# Reshaping a nanobody against an Actinoplanes PRC-barrel protein

Target, a PRC-barrel domain-containing protein from Actinoplanes (possibly one domain of it): MLTQNDIFQLSDATVYDFDGDKIGSVGQVFLDARTGDPEWVTVRTGLFGTKETFVPLQRASVDGDRLTVPVDKATVKDAPRIDADSALTFAEEKELYEYYGSPALAPGATRARLRKHVMTEEQPGSRH

Starting nanobody (VHH): QVQLQESGGGLVQPGGSLRLSCAASGSIFSKFILGWYRQAPGKQREQVATIYGSGYAYYADSVKGRFTISRDNAKNTVYLQMNSLKPEDTAVYYCNAYEPGWPFGGGDSWGQGTQVTVSS

The predicted pose of the binder on its target:
Amino acid sequence: MLTQNDIFQLSDATVYDFDGDKIGSVGQVFLDARTGDPEWVTVRTGLFGTKETFVPLQRASVDGDRLTVPVDKATVKDAPRIDADSALTFAEEKELYEYYGSPALAPGATRARLRKHVMTEEQPGSRH
Amino acid sequence: QVQLQESGGGLVQPGGSLRLSCAASGSIFSKFILGWYRQAPGKQREQVATIYGSGYAYYADSVKGRFTISRDNAKNTVYLQMNSLKPEDTAVYYCNAYEPGWPFGGGDSWGQGTQVTVSS
Repeated sequence: MLTQNDIFQLSDATVYDFDGDKIGSVGQVFLDARTGDPEWVTVRTGLFGTKETFVPLQRASVDGDRLTVPVDKATVKDAPRIDADSALTFAEEKELYEYYGSPALAPGATRARLRKHVMTEEQPGSRH
Repeated sequence: QVQLQESGGGLVQPGGSLRLSCAASGSIFSKFILGWYRQAPGKQREQVATIYGSGYAYYADSVKGRFTISRDNAKNTVYLQMNSLKPEDTAVYYCNAYEPGWPFGGGDSWGQGTQVTVSS
């Protein structure tokens, strides 16, 4: 179970699937706006990391700079193309949850709201 | 449907060792993500160790170097070897089996738990 305490570690992580295949590096971290806990990351793929694909953190584990997720690389590659540079709309959030198998898991939680984690300028290591 | 049964818990002195076993009814496919979790009184259940289909093992920082998770697919069994036990390891230990590909599904199976008590 990942929490707010894991956000710094997530920001520098490399993402692997459950078979051990490398998917890519973490781009951005998206938080549950109510709890502040990390719920999604984007994974940079392709040449120069110009494409970012959303991956859910449900049942993921982080250890050092390794983030392991319970979905395979092919599933991540086929995920909806959603612009990570802007705040997610509710429709975009719904599309992501539905793609990864959550069309109605929490009927009363249709207000699940994601917020992009904003990196502070104080941390010298935030540059990559 | 997978039913899980833990065994091997008990009372042990600090510095001692225990080996927990978790037997599954039915087949655990080699891709299943298997784990051990623990819950101390008044605390939330926490991940202790997880072994992935690749064989990669994750350990919580509090148990690294002391605990080892392993699996025997032929016996449908996952193990937790616990060495150098400390009083803070006292908890109910739960086995978990999770079929990957369902990050938001309710595909987890849980055992009933086995008590581990570390006291002098």

The site spans the target's loop residues F18, D19, R59 and P70, a strand carrying S61 to D63, and a patch including P56 and helical Y97 and Y100. The binder's CDR2 faces F18, D19 and the strand, while CDR3 reaches across R59 and P70 to the patch. Numbering is sequential along each chain, with no antibody scheme, and residues belong to the binder unless marked as the target's.

All structures and binding effects here come from computation, with nothing measured. Each design is compared with the reference, the best design so far.

## S54N and G106L

What is the net effect on binding of S54N with G106L?

Result: A predicted net loss. S54 makes a backbone hydrogen bond with target F18 and rests against target D19, while G106 has no stable contact. The changed binder cannot be placed reliably, so contacts offer no explanation. The starting design remains the reference.

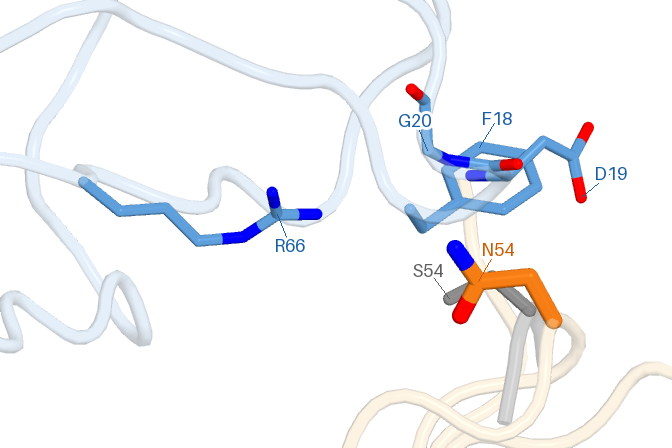
S54N near target F18, D19 and G20, with the old side chain gray, the new one orange and target residues blue. These views use one predicted model apiece and draw its polar contacts as dashes; a bond that most other predictions lack is treated as absent in the text.

## W102D and G106L

What do W102D and G106L do to affinity?

Result: They raise predicted affinity. Neither original CDR3 residue holds a steady contact. Now L106 lies against target P103, and D102 grazes target R59 and P70. N96 and the binder's P103 gain hydrogen bonds to target R59, while Y56 loses its bond to target D63. Added nonpolar contact and an acid near arginine could both help. This design becomes the reference.

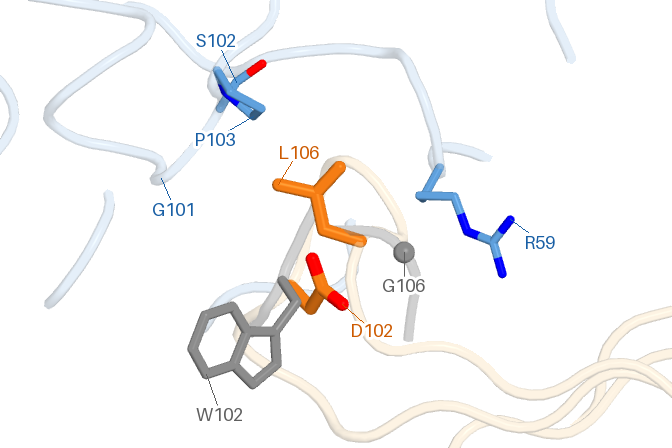
W102D and G106L beside target R59, S102 and P103.

## Y58F and P103V

How would Y58F and P103V change engagement with the target?

Result: They strengthen modelled engagement. Without its hydroxyl, F58 still covers target S61 and D63 but leaves V62. V103 keeps target P56 and Y100, trades V71 for P70 and gives up proline's backbone bond with target R59. D102 gains a backbone hydrogen bond to that arginine, and an unfavorable approach between D61 and target D63 disappears. Either change may be responsible, and both enter the reference.

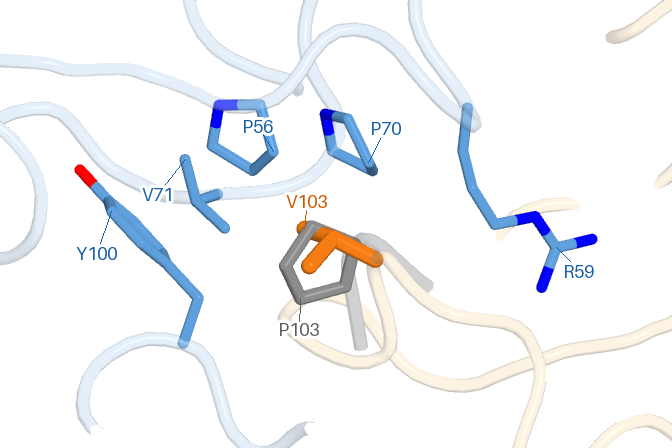
P103V among target P56, R59, P70, V71 and Y100.

## V103I and L106G

What is the net effect of V103I with L106G?

Result: A large loss in predicted binding. I103 adds contact with target V71 and a backbone bond to target R59. However, G106 gives up leucine's contact with target P103, and the binder's G101 loses its backbone bond with target P70. These anchors may matter more than the additions. The reference stands.

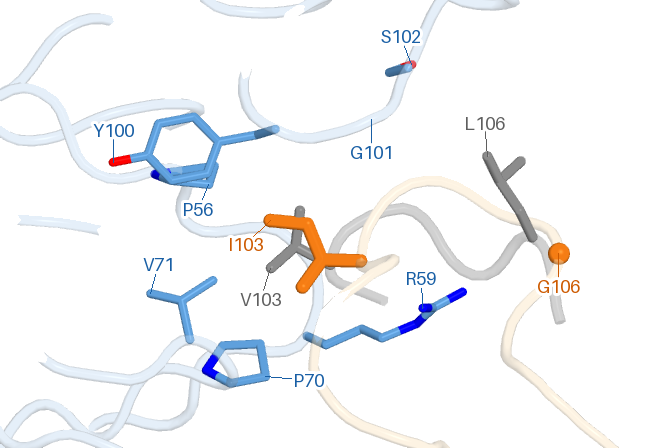
V103I and L106G with target P56, R59, P70 and V71.

## Y52E and S54I

What do Y52E and S54I do to affinity?

Result: They lower computed affinity sharply. Y52 sits against target F18 and T68 and hydrogen-bonds to target S61, whereas E52 keeps only F18. I54 still touches target D19 but loses serine's bond to the target F18 backbone. An acid probably substitutes poorly for a ring here, and isoleucine's side chain cannot hydrogen-bond. Neither change is kept.

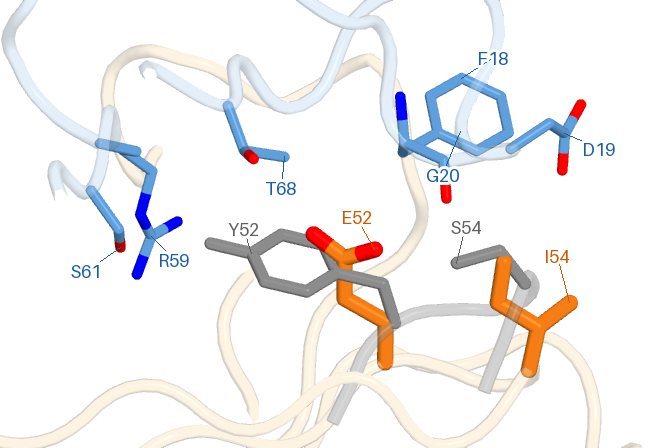
Y52E and S54I near target F18, D19, S61 and T68.

## Y56F and F58Q

How would Y56F and F58Q change engagement?

Result: They are predicted to weaken it. F56 keeps target T68 but leaves R66. Q58 gains a hydrogen bond to target S61 while losing the ring's contact with target D63. The new bond apparently does not make up for reduced coverage of the strand, and the reference is unchanged.

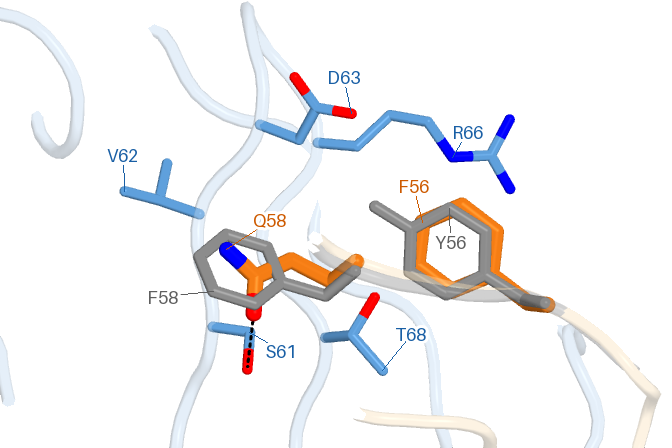
Y56F and F58Q over target S61, D63, R66 and T68.

## G101D and F104L

What is the net effect of G101D with F104L?

Result: A large predicted loss, with no dependable binding arrangement. In the reference, G101 pairs backbones with target P70, and F104 nestles among target W40, P56, Q58, Y97, Y100 and S102. A side chain at 101 may hinder that close approach, and leucine may underfill the aromatic patch. Both changes are dropped.

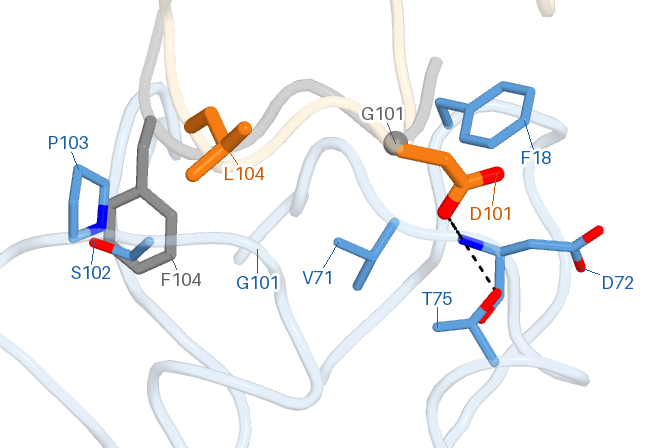
G101D and F104L with target F18, V71, D72 and P103.

## P100L and G105D

What do P100L and G105D do to affinity?

Result: Predicted affinity falls steeply. Beforehand, P100 leans on target F18 and G105 just brushes target R59; afterward, the binder's position is uncertain. Proline restricts a backbone and glycine permits unusual turns, so either replacement could distort CDR3. The reference stays.

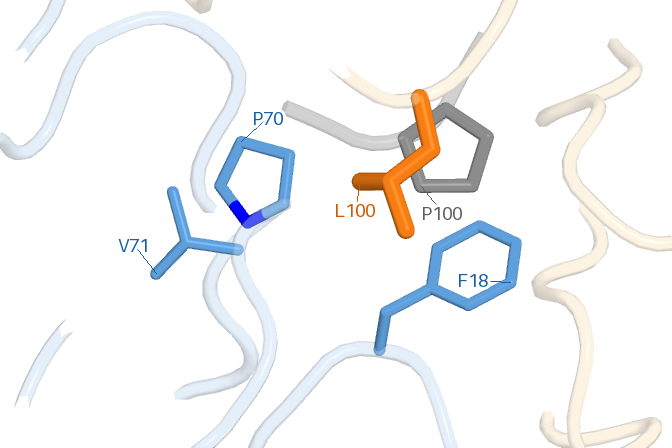
P100L near target F18, P70 and V71.

## Y52W, Y56L and F58L

How would Y52W, Y56L and F58L change engagement?

Result: They weaken modelled engagement. W52 retains target F18 and T68 and extends to V69 and P70, but loses tyrosine's hydrogen bond to target S61. L56 no longer reaches target R66, nor L58 target D63. Wider reach at 52 seems not to offset these losses, and none of the changes is carried forward.

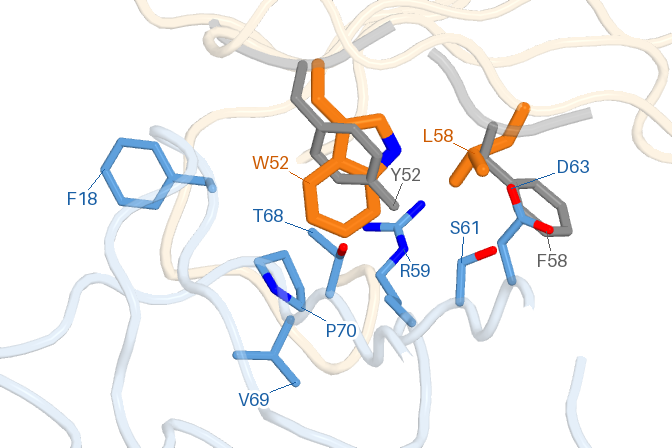
Y52W and F58L with target F18, S61, D63, T68 and P70.

## G101S and D102Y

What is the net effect of G101S with D102Y?

Result: A large loss in computed binding. The replaced residues make backbone hydrogen bonds, G101 with target P70 and D102 with target R59, and the new design has no trustworthy placement. This stretch may have little tolerance for added bulk. The reference holds.

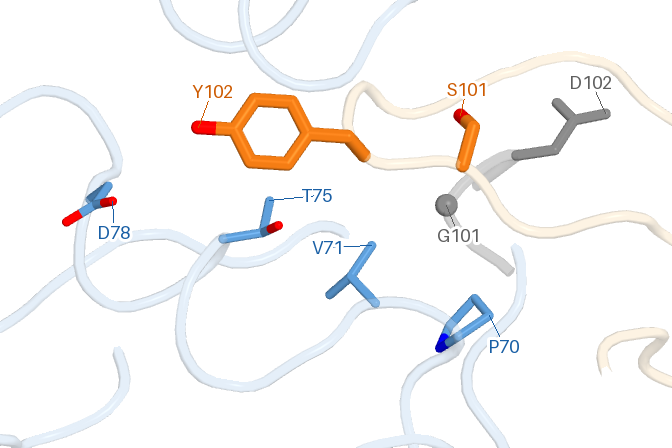
G101S and D102Y laid onto the reference pose, near target P70, V71, T75 and D78.

## F58Y and G105D

What do F58Y and G105D do to affinity?

Result: They lower predicted affinity greatly. Y58 keeps target S61 but loses D63, while D105 turns a glancing contact with target R59 into a salt bridge. The contacts do not explain so large a drop. Since tyrosine at 58 served in earlier references and both G105D designs fare badly, losing the glycine is the likelier cause. Neither change stays.

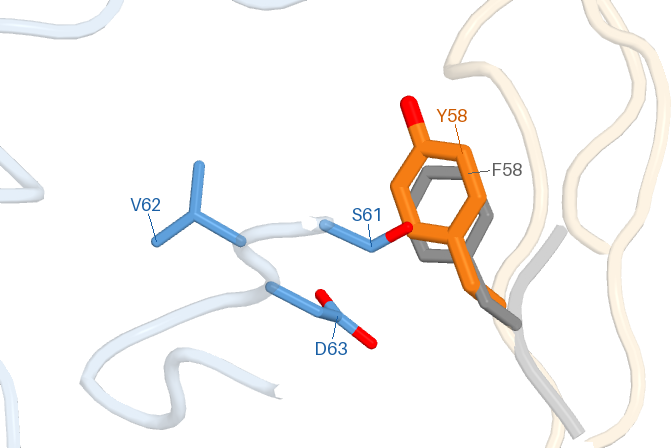
F58Y beside target S61, V62 and D63.

## I28G, S54N and Y56Q

How would I28G, S54N and Y56Q change engagement?

Result: They strengthen predicted engagement. Position 28 in CDR1 has no lasting contact either way. N54 hydrogen-bonds to the backbone of target D19, where serine used F18. Q56 only skims target T68, giving up tyrosine's firmer contact with it and R66. Meanwhile Y52 settles against target S61 and F58 spreads onto target V62 and T68, though V103 leaves target P70 and F104 leaves target P56.

A slimmer residue at 56 may let neighboring rings sit closer, but no change is isolated. S54N also appeared in a losing pair, so context seems to matter. This design becomes the reference.

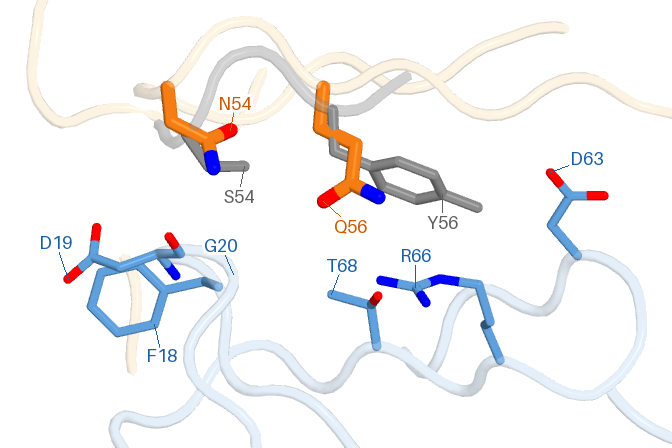
S54N and Y56Q with target F18, D19, R66 and T68.

## Q56L and E99L

What is the net effect of Q56L with E99L?

Result: Essentially no net effect on predicted binding. L56 grazes target R66 and T68, much as glutamine grazes T68, and position 99 makes no steady contact in either form. Framework Q47 picks up target M1. Both changed positions appear peripheral here, and the reference is retained.

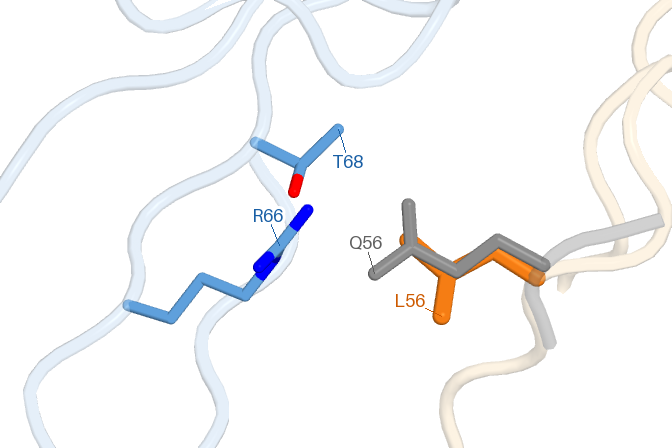
Q56L near target R66 and T68.

## Y98R, G101I and L106Y

What do Y98R, G101I and L106Y do to affinity?

Result: Modelled affinity drops sharply, and the binder shifts on the target. Y98 lies against target R59 and P70; R98 instead bonds to target S61 and forms a salt bridge with D63, close to the like charge of R66. I101 loses the backbone bond with target P70, and Y106 moves from target P103 to F18. Y52 also loses its usual partners. The new contacts seem a poor substitute for the original fit, so the reference stands.

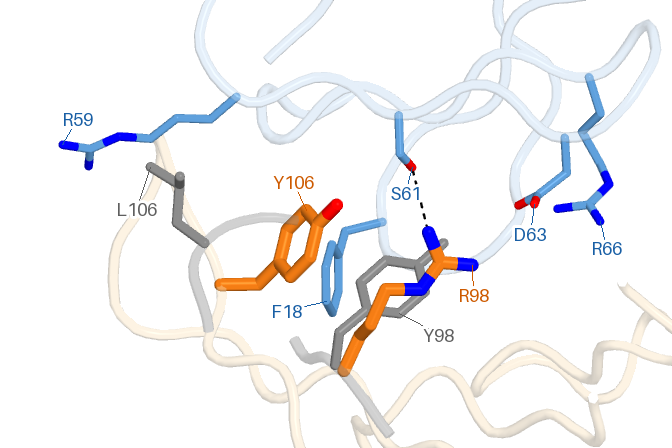
Y98R and L106Y with target F18, R59, S61, D63 and R66, the old binder laid onto the new pose.

## Y52Q and D102E

How would Y52Q and D102E change engagement?

Result: They weaken it greatly in the prediction, leaving no credible pose. Glutamine removes the ring spanning target F18, S61 and T68, and glutamate lengthens the residue whose backbone bond involves target R59. The ring's loss would fit the other results at 52, though D102E may contribute. Neither is adopted.

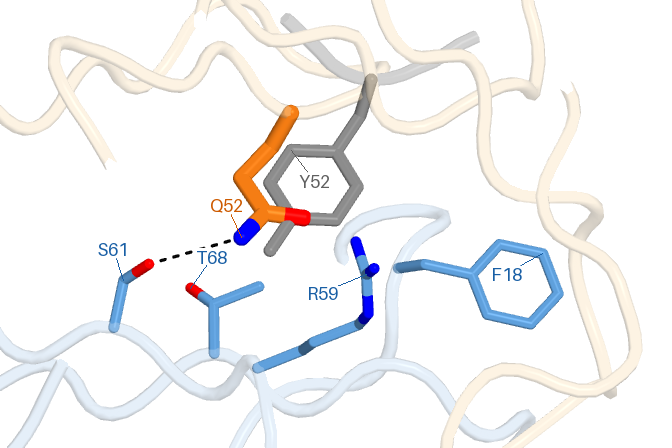
Y52Q among target F18, R59, S61 and T68.

## F58Q and P100W

What is the net effect of F58Q with P100W?

Result: A large predicted loss, and the binder's placement is unresolved. In the reference, F58 covers target S61, V62, D63 and T68, and P100 meets target F18. Glutamine offers less nonpolar surface, while tryptophan may crowd the contact or reshape CDR3. The reference is unchanged.

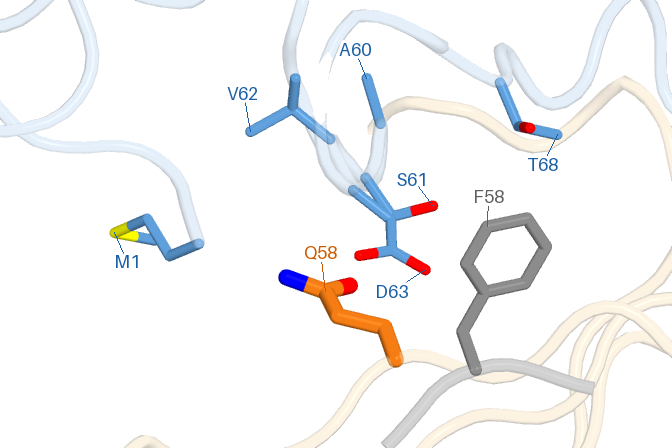
F58Q over target S61, V62, D63 and T68.

## P100F, G101S and V103L

What do P100F, G101S and V103L do to affinity?

Result: They lower computed affinity greatly. The original residues meet target F18, P70 and P56, respectively, and no reliable complex emerges once all are enlarged. This again suggests that CDR3 depends on a compact shape. The reference stays.

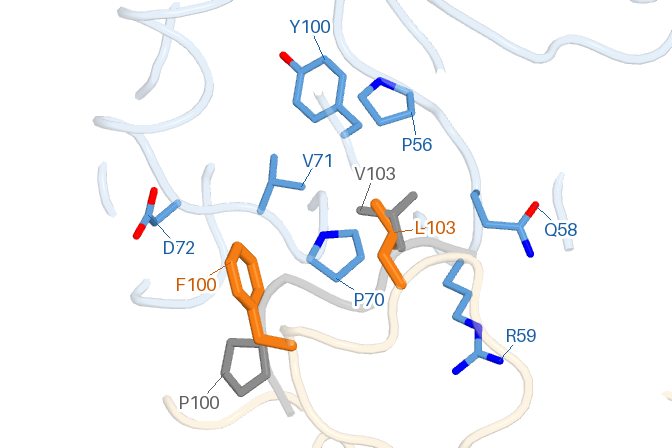
P100F and V103L with target P56, R59, P70 and Y100.

## What this target wants

The best design carries I28G, S54N, Y56Q, Y58F, W102D, P103V and G106L. It has a confidently modelled interface and far better predicted binding than the start.

Final sequence: QVQLQESGGGLVQPGGSLRLSCAASGSGFSKFILGWYRQAPGKQREQVATIYGNGQAFYADSVKGRFTISRDNAKNTVYLQMNSLKPEDTAVYYCNAYEPGDVFGLGDSWGQGTQVTVSS

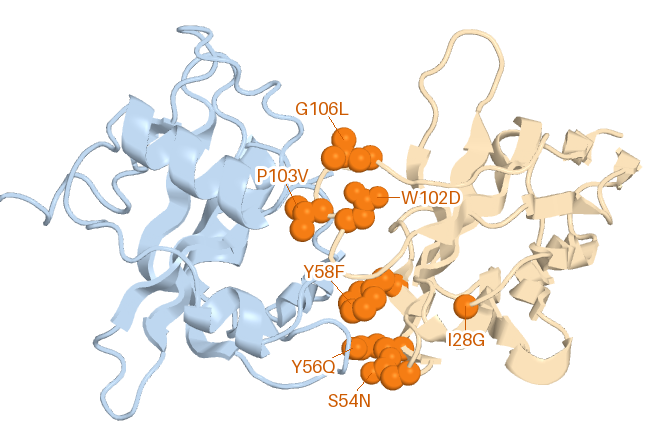
The final complex, target pale blue and binder pale orange, with side chains that differ from the start as orange spheres.

In CDR2, the predictions favor tyrosine at 52, combining ring contact on target F18 and T68 with a hydrogen bond to S61. They also favor phenylalanine at 58 over the target strand and a small polar residue at 54 that bonds to the target backbone. Position 56 need not be aromatic.

In CDR3, they favor compact P100 against target F18, G101 pairing backbones with target P70, D102 by target R59 and V103 on target P56. Aromatic F104 meets target Y97 and Y100, and L106 meets target P103. Around these, Y98 and I33 rest on target P70, while K64 and D108 form salt bridges with target D63 and R59, respectively.

The predictions argue against replacing Y52, F58, P100 or G101, and against aspartate at 105, although these changes were always tested alongside others. An extra hydrogen bond or salt bridge does not appear worth disturbing the rings or the shape of CDR3.